Recognition of a bacterial DUF779 domain-containing protein by an antibody Fv

Target sequence: MVETLSILKPGPIEEFPDLVYVLKHPGTGRYGCFCHDGVHGLACFSTEGGAFRFSEWIDLSGMQSLEMSFDEAREVAKGRPMPVVALMLLDSIREPKVHFVR

Starting antibody: VH: QVQLVESGGGVVRPGRSLRLSCAASGFTYSVGASNWVRQAPGKGLEWVAYIKSDGSEKYYRDSVKGRFTISRDDSKNTLYLQMNSLRTEDTAVYYCARRLFKEISGEIYIIAMEVWGLGTTVTVSS VL: DIVMTQSPLSLSVTPGEPASISCRSSQSLYYDVLGYMLDWYLQKPGHSPQLLIYLNSMRASGVPDRFSGSGSGTEYTLKISRVEAEDVGVYYCMQTYQFPYTFGQGTKLEIK

The two are predicted to dock like this:
């Protein structure tokens, strides 16, 4: 038995980095969120440059990148109102990495 | 259920001015970058001008620089294009296009949506 | 200025058959995080343009999944897996990588 399809086929090794950048509007306390394949998540990035590029594309005045640990970002995501259920790493917007927090 | 309606087009002689307006209704979205795009009769699409959501950056195609000014008035939810020193080459249907982002429970969601108006016709002829 | 070149400029397709439209840019449109900064639009006869695909491969809201975009470097393709009568019109690619934003020439799609 070489492999069972779902149990023995490991997915890609997808670890979040120890430090991430999230988007926050300091005046309103609002966070940037993303929806992919029906999943709503707190947007985060592995680099400040990536967060900046995404922020420029969405063009929301006053949004700033905020560096935090992965554990802090997970707690921020848990604290978002529904429908946010995940932390999303958007280093490639087409292929986000998802970490569920609920 | 978002609608954009342009107005202010018409027939004018070269050298005259027109102001185009693009009014939005039915919004529950945050409005991002906005653009004017034109289409001359029988021709393709041509980008004209861009304005950043906070109005801090504006860009124009070279052929309209110094003659056209894009602006926005967020209190009226309206985008403008002031067109001075009009030329026959400016004859086109003018569309406004606005990027929208949905807000849910006070958080900002990136739902790619771009809404175009119906267009307003500008004819510049002697 | 970035030149966008479409091919073919006209396309006649039997209903239910696939269609493919190419767009070439004079330089790479790659932008880290976002991917390729190229959009696809459809202008149906008598209507204003509507966004189909943004960032090369992301379908806009309400766009059927028979539409897909792909490509890399300077070569991009819009595919329609099964053409329907409502798909007739002129298709444009547009780059948003740098100002001035530029469109391709358009590709007219007709039903045979």
């Amino acid at each position: 038995m070489v492999e069972t399809l779902s149990i023995l086929k490991p997915g890609p090794i997808e670890e979040f980095p120890d430090l991430v950048y999230v988007l926050k509007h300091p005046g309103t306390g609002r966070y940037g969120c993303f929806c992919h394949d029906g999943v709503h998540g707190l947007a985060c990035f592995s680099t400040e440059g990536g967060a900046f590029r995404f922020s420029e594309w969405i063009d929301l005045s006053g949004m700033q990148s905020l560096e935090m640990s992965f554990d802090e970002a997970r707690e921020v995501a848990k604290g978002r109102p529904m429908p946010v259920v995940a932390l999303m790493l958007l280093d490639s917007i087409r292929e986000p990495k998802v970490h569920f927090v609920r | 259920q978002v609608q954009l309606v342009e107005s202010g087009g018409g027939v004018v002689r070269p050298g005259r001015s027109l102001r185009l307006s693009c009014a939005a209704s039915g919004f529950t979205y945050s409005v991002g970058a906005s653009n004017w795009v034109r289409q001359a009769p029988g021709k393709g699409l041509e980008w004209v001008a861009y304005i950043k959501s906070d109005g801090s950056e504006k860009y124009y195609r070279d052929s309209v620089k110094g003659r056209f000014t894009i602006s926005r008035d967020d209190s009226k939810n309206t985008l403008y294009l002031q067109m001075n020193s009009l030329r026959t080459e400016d004859t086109a249907v003018y569309y406004c296009a606005r990027r929208l982002f949905k807000e849910i429970s006070g958080e900002i969601y990136i739902i790619a949506m771009e809404v175009w108006g119906l267009g307003t016709t500008v004819t510049v002829s002697s | 200025d970035i030149v966008m070149t479409q091919s073919p400029l006209s396309l006649s397709v039997t209903p239910g058959e696939p269609a493919s439209i190419s767009c070439r840019s004079s330089q790479s449109l790659y932008y880290d995080v976002l991917g390729y900064m190229l959009d696809w639009y459809l202008q149906k006869p008598g209507h204003s343009p509507q966004l189909l695909i943004y960032l090369n491969s992301m379908r806009a809201s309400g766009v059927p999944d028979r539409f897909s975009g792909s490509g890399s470097g300077t070569e991009y393709t819009l595919k329609i897996s099964r053409v329907e009568a409502e798909d007739v019109g002129v298709y444009y690619c547009m780059q948003t990588y740098q100002f001035p934003y530029t469109f391709g020439q358009g590709t007219k799609l007709e039903i045979k």

The site on this DUF779 protein combines a strand around Cys33 with a helix bearing Arg53, Phe54, Trp57 and Ile58, followed by the loop residue Asp59. CDR-H3 of the heavy chain (HC) pairs with the strand, CDR-H1 and CDR-H2 meet Asp59, and the light chain (LC) lies against the helix. Antibody residues carry HC or LC, and all others belong to the target. Numbering is sequential along each chain. All structures and effects come from computational assessment of the interface, not from experiment.

With the starting antibody as the baseline, HC K52R and HC E107D leave predicted affinity about the same. Both mutations conserve charge, and the respective salt bridges to Asp59 and Arg80 survive, although the shorter aspartate no longer reaches Pro81. Neither is kept.

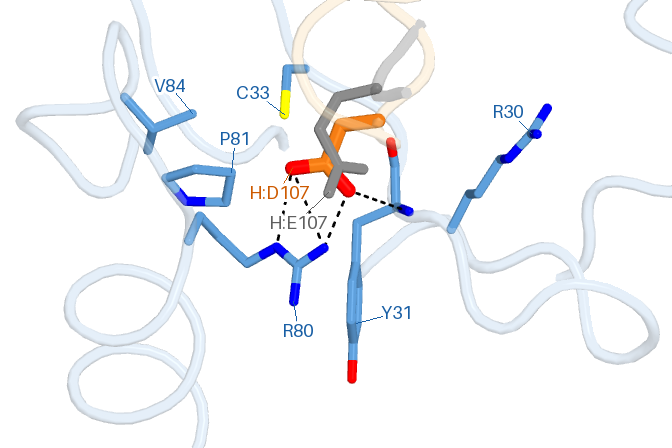
HC E107D near target Tyr31, Cys33 and Arg80, with the old side chain gray, the new one orange and the target residues blue. Throughout, dashed lines are the polar contacts of just the one model drawn; the description keeps to bonds found in a majority of the models.

Combining HC I110E with LC L34W causes a large predicted loss. In the baseline, HC Ile110 contacts Phe34, Phe54 and Ile58, while LC Leu34 touches Phe54 and Trp57. The variant cannot be placed reliably on the target, so burial of a charge and crowding by tryptophan are only possible explanations.

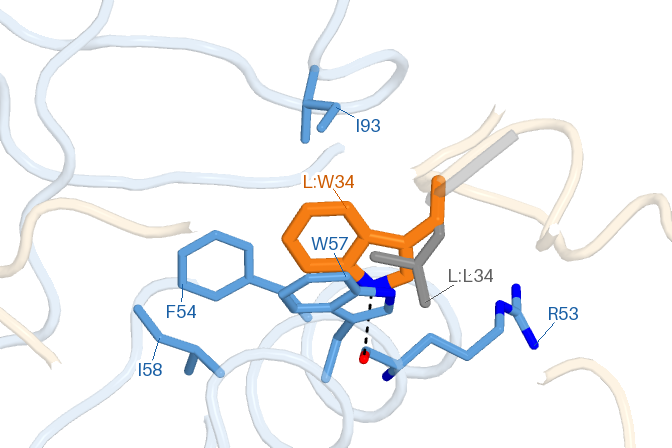
LC L34W with target Phe54 and Trp57.

The modelled interface deteriorates with HC S53I and the framework mutation LC Y54I. HC Ser53 hydrogen-bonds to Asp59 through both backbone and hydroxyl, whereas isoleucine keeps only the backbone bond. LC Ile54 still touches Trp57, but packing elsewhere against Phe34 and Phe54 thins. Either mutation could be responsible.

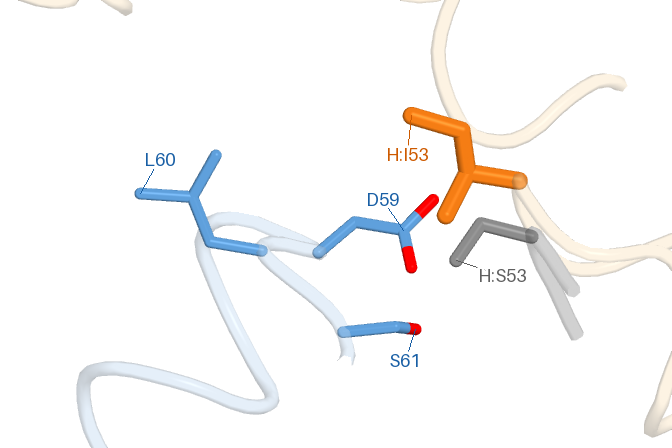
HC S53I beside target Asp59, Leu60 and Ser61.

For LC Y31F with LC L34F, both in CDR-L1, predicted affinity is lower. LC Phe31 stays against Arg53, and LC Phe34 adds Arg53 to the leucine's partners, but LC Val33 loses Phe45. The larger side chain may displace its neighbour, or the missing tyrosine hydroxyl may matter.

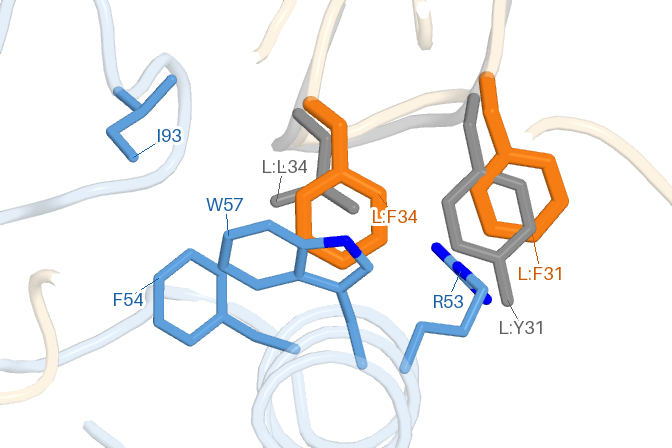
LC L34F and LC Y31F near target Arg53, Phe54 and Trp57.

In CDR-L2, LC L55V and LC S57H bring no appreciable predicted change. Valine keeps the leucine's contact with Trp57 but loses Ile93, while histidine rests against Arg94, which the serine only grazed. These effects may cancel, and the starting antibody remains the baseline.

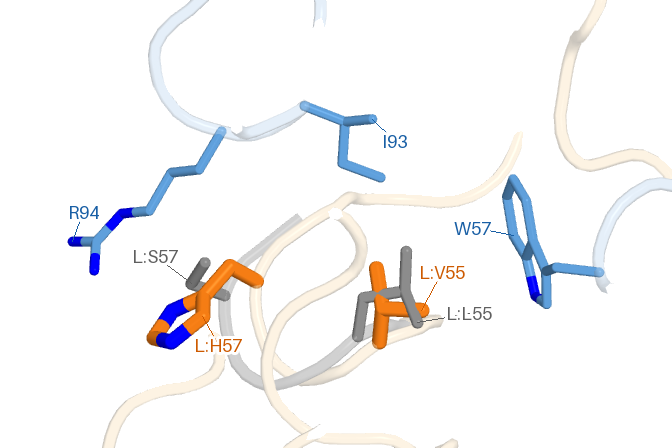
LC L55V and LC S57H with target Trp57, Ile93 and Arg94.

HC F101I and HC I110F, both in CDR-H3, yield a predicted gain. HC Phe110 keeps the backbone bond to Cys33 and the contacts with Phe54 and Ile58, exchanging Phe34 for Leu23 and Gly32. HC Ile101 touches Leu60 as well as Ile58. Better filling of this hydrophobic patch may outweigh losses elsewhere, including the HC Lys52 salt bridge. The variant becomes the baseline.

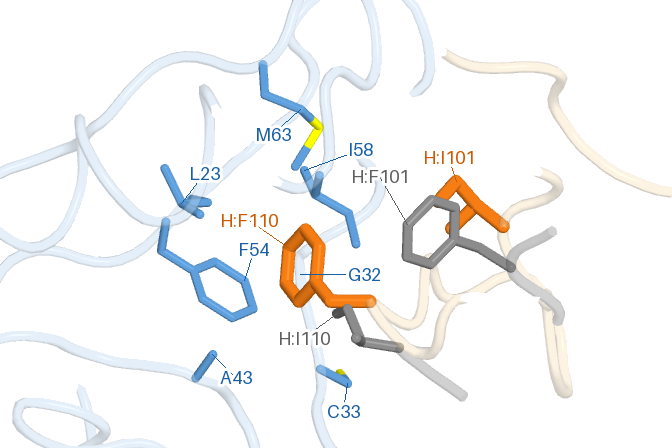
HC I110F and HC F101I with target Leu23, Gly32, Phe54 and Ile58.

With HC Y109R and HC F110L, the modelled interface deteriorates. HC Tyr109 lies across Cys33, Phe34 and His40, whereas arginine offers only a hydrogen bond to His40. HC Leu110 touches just Trp57 and Ile58 and loses the backbone bond to Cys33, suggesting that the loop has slipped from the strand.

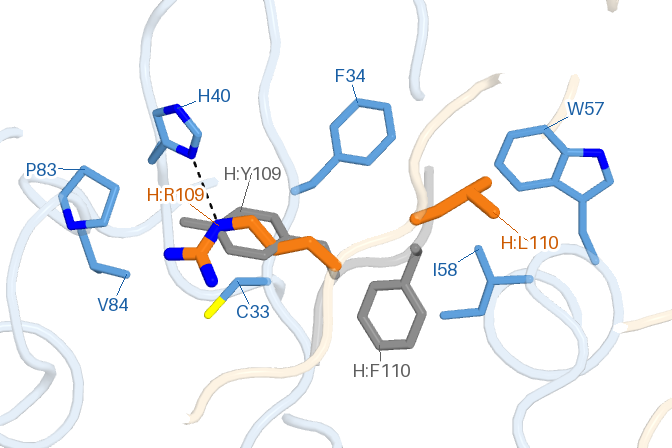
HC F110L and HC Y109R near target Cys33, His40, Trp57 and Ile58.

The next variant carries HC I111E and HC A112Q, and its predicted affinity is higher. Glutamine reaches Trp57, where alanine had no steady partner. HC Glu111 merely brushes Ile58, as isoleucine did Cys35. Contacts also appear elsewhere, including HC Tyr109 with Cys35 and HC Asp54 with Ser61, so the benefit may be partly indirect. Both mutations enter the baseline.

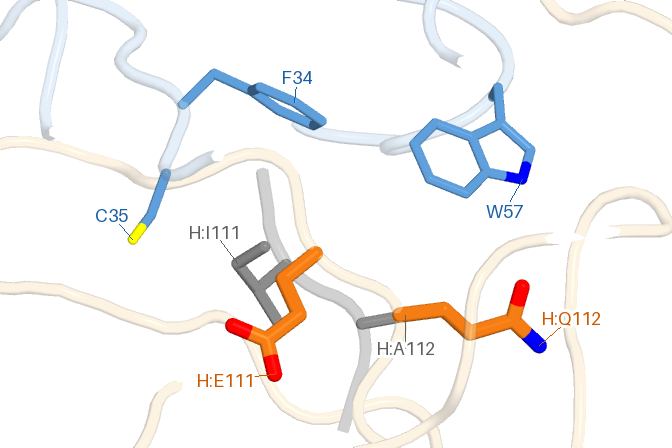
HC I111E and HC A112Q with target Phe34, Cys35 and Trp57.

HC R99W together with LC L34Y produces a large predicted loss. In the baseline, HC Arg99 of CDR-H3 hydrogen-bonds to the Trp57 backbone and leans on Trp57 and Ile58, while LC Leu34 meets the same helix. Two bulky rings may not fit there, but the variant has no dependable modelled arrangement to confirm this.

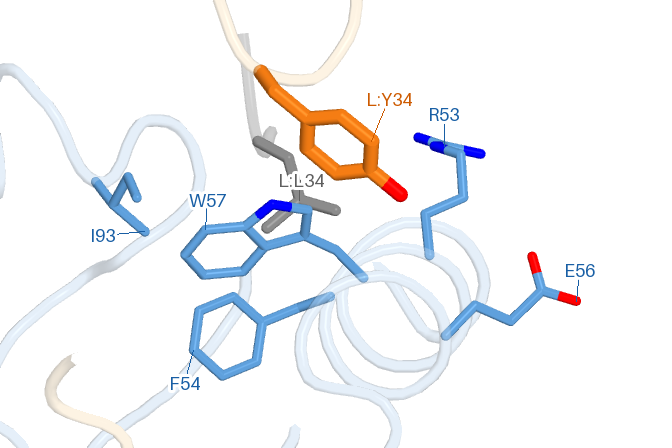
LC L34Y with target Arg53, Phe54 and Trp57.

When HC Y109I accompanies LC S57R, predicted affinity is lower. Isoleucine gives up the tyrosine's contacts with Phe34 and Cys35 and its hydrogen bond to His40. LC Ser57, hydrogen-bonded to Arg94 in this baseline, gives way to a positive charge beside that arginine. Lost packing and repulsion are both plausible causes.

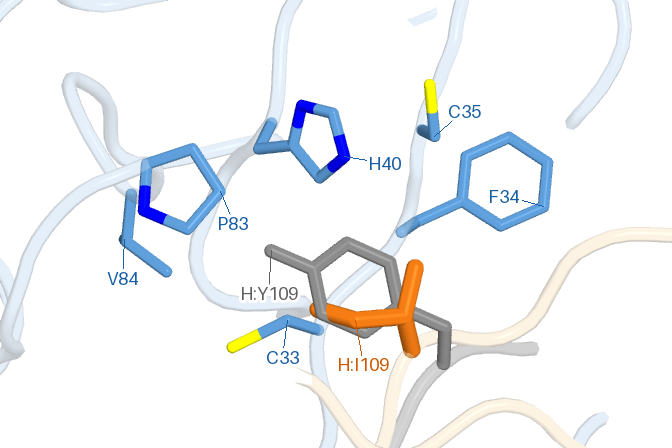
HC Y109I beside target Cys33, Phe34, Cys35 and His40.

Pairing HC E103L with HC F110L leaves the modelled interface about as good as before, and the baseline stands. HC Leu103 touches Arg30, whereas the baseline glutamate has no persistent contact. HC Leu110 loses Leu23 and Ala43 but retains Gly32, Phe54, Ile58 and the Cys33 backbone bond. Leucine thus seems tolerable here, which points to HC Y109R, alone or in combination, as the source of the earlier loss.

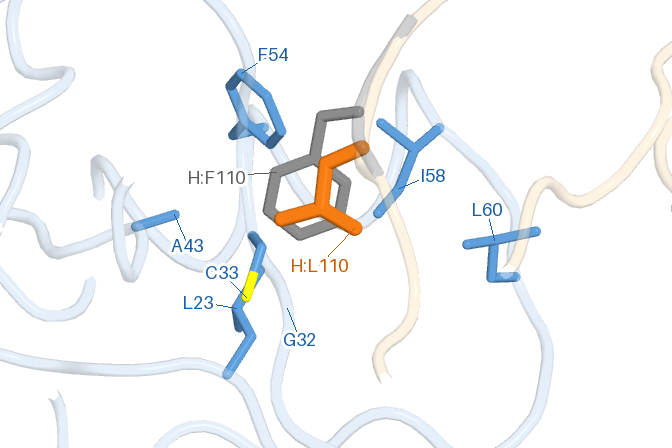
HC F110L among target Leu23, Cys33, Phe54 and Ile58.

HC A33S in CDR-H1, again with HC E103L, is predicted to be neutral and is not adopted. Serine preserves the hydrogen bond to Asp59, which uses the antibody backbone and needs no particular side chain. HC Leu103 once more meets Arg30, without evident net benefit.

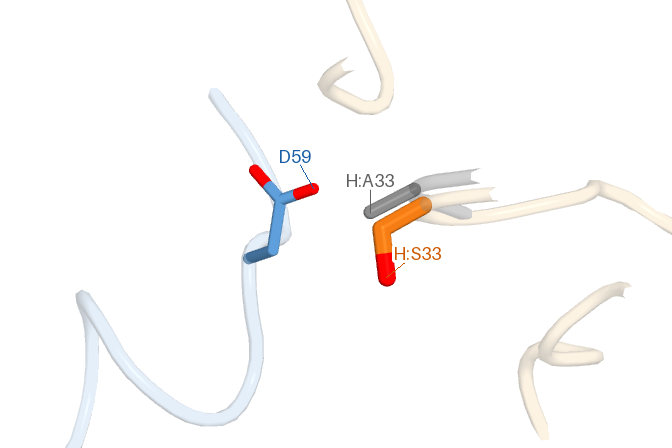
HC A33S beside target Asp59.

After HC D54I and HC R99F, the modelled interface deteriorates sharply. HC Ile54 touches Ser61, as aspartate did. HC Phe99 keeps Ile58 but loses both the packing and the hydrogen bond to Trp57. A phenyl ring cannot donate that bond, making this the likelier cause, although the pair is not separated.

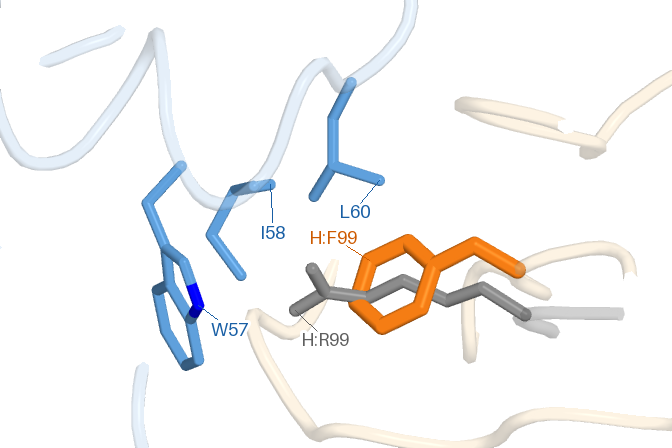
HC R99F near target Trp57, Ile58 and Leu60.

HC S30I in CDR-H1 and the reversion HC I101F give a predicted gain, and both join the baseline. The restored ring spans Ile58 and Leu60, where isoleucine had come to touch only Leu60. HC Ile30 grazes Arg30 and Leu60, while serine had no stable contact. The HC Lys52 salt bridge returns and HC Phe110 reaches Met63, suggesting that the loops settle more snugly.

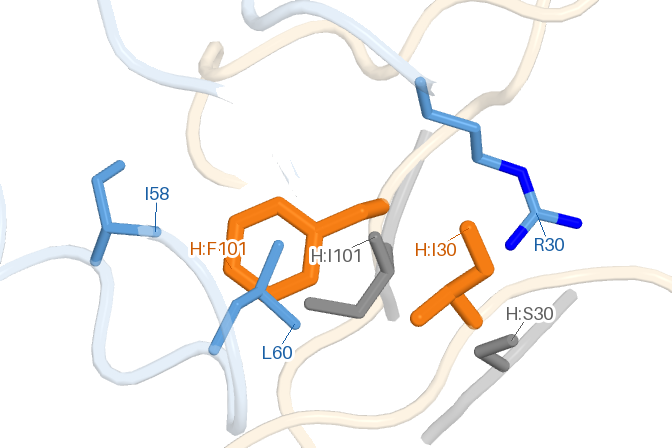
HC I101F and HC S30I with target Arg30, Ile58 and Leu60.

With HC K52L and HC R99M, predicted affinity is far lower. Leucine still touches Asp59 but cannot form the lysine's salt bridge, and methionine loses the arginine's hold on Trp57 altogether. LC Val33 also parts from Phe45, Phe54 and Ile93, so removing these two positive side chains appears to disturb the wider interface.

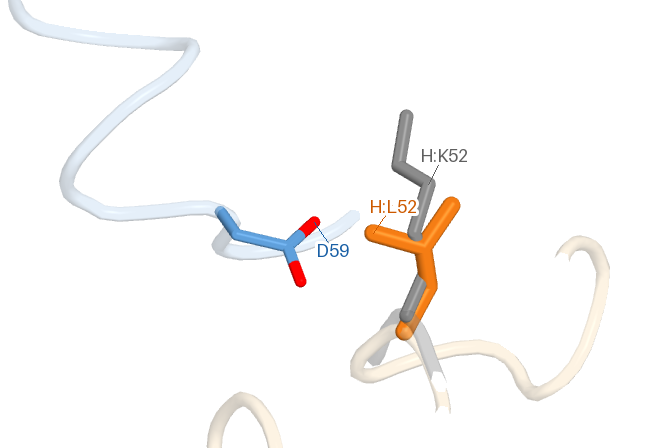
HC K52L beside target Asp59.

The best design carries HC S30I, I110F, I111E and A112Q, with the light chain unchanged. Its interface is confidently modelled, and its predicted affinity is far higher than that of the starting antibody.

Final antibody: VH: QVQLVESGGGVVRPGRSLRLSCAASGFTYIVGASNWVRQAPGKGLEWVAYIKSDGSEKYYRDSVKGRFTISRDDSKNTLYLQMNSLRTEDTAVYYCARRLFKEISGEIYFEQMEVWGLGTTVTVSS VL: DIVMTQSPLSLSVTPGEPASISCRSSQSLYYDVLGYMLDWYLQKPGHSPQLLIYLNSMRASGVPDRFSGSGSGTEYTLKISRVEAEDVGVYYCMQTYQFPYTFGQGTKLEIK

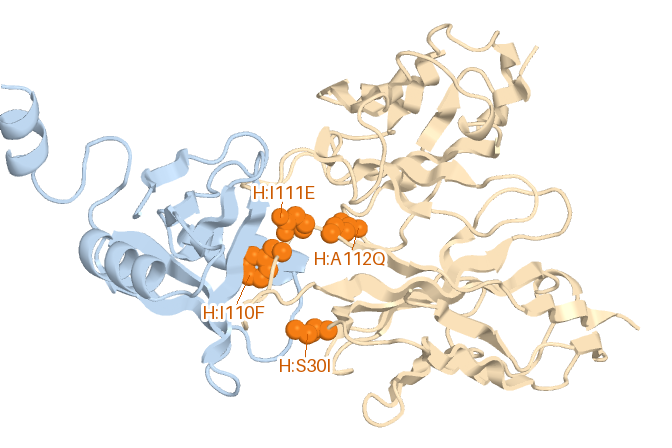
The final complex, with the target pale blue, the antibody pale orange and the side chains that differ from the start as orange spheres.

The predictions favor a binder that pairs its backbone with Tyr31 and Cys33 and covers the adjoining hydrophobic surface. This calls for tyrosine at HC 109 and nonpolar side chains at HC 101 and HC 110, both phenylalanine in the best design. Glutamate at HC 111 with glutamine at HC 112 extends the final interface over Phe34, Cys35 and Trp57. The favored polar anchors are HC Arg99 at the Trp57 backbone, a positive HC 52 and HC Ser53 at Asp59, and an acidic HC 107 at Arg80.

The predictions disfavor nonpolar replacements for HC Arg99, aromatic replacements for LC Leu34, an acid at HC 110 and a positive charge beside Arg94. Because the mutations come in pairs, each single-position preference remains an inference.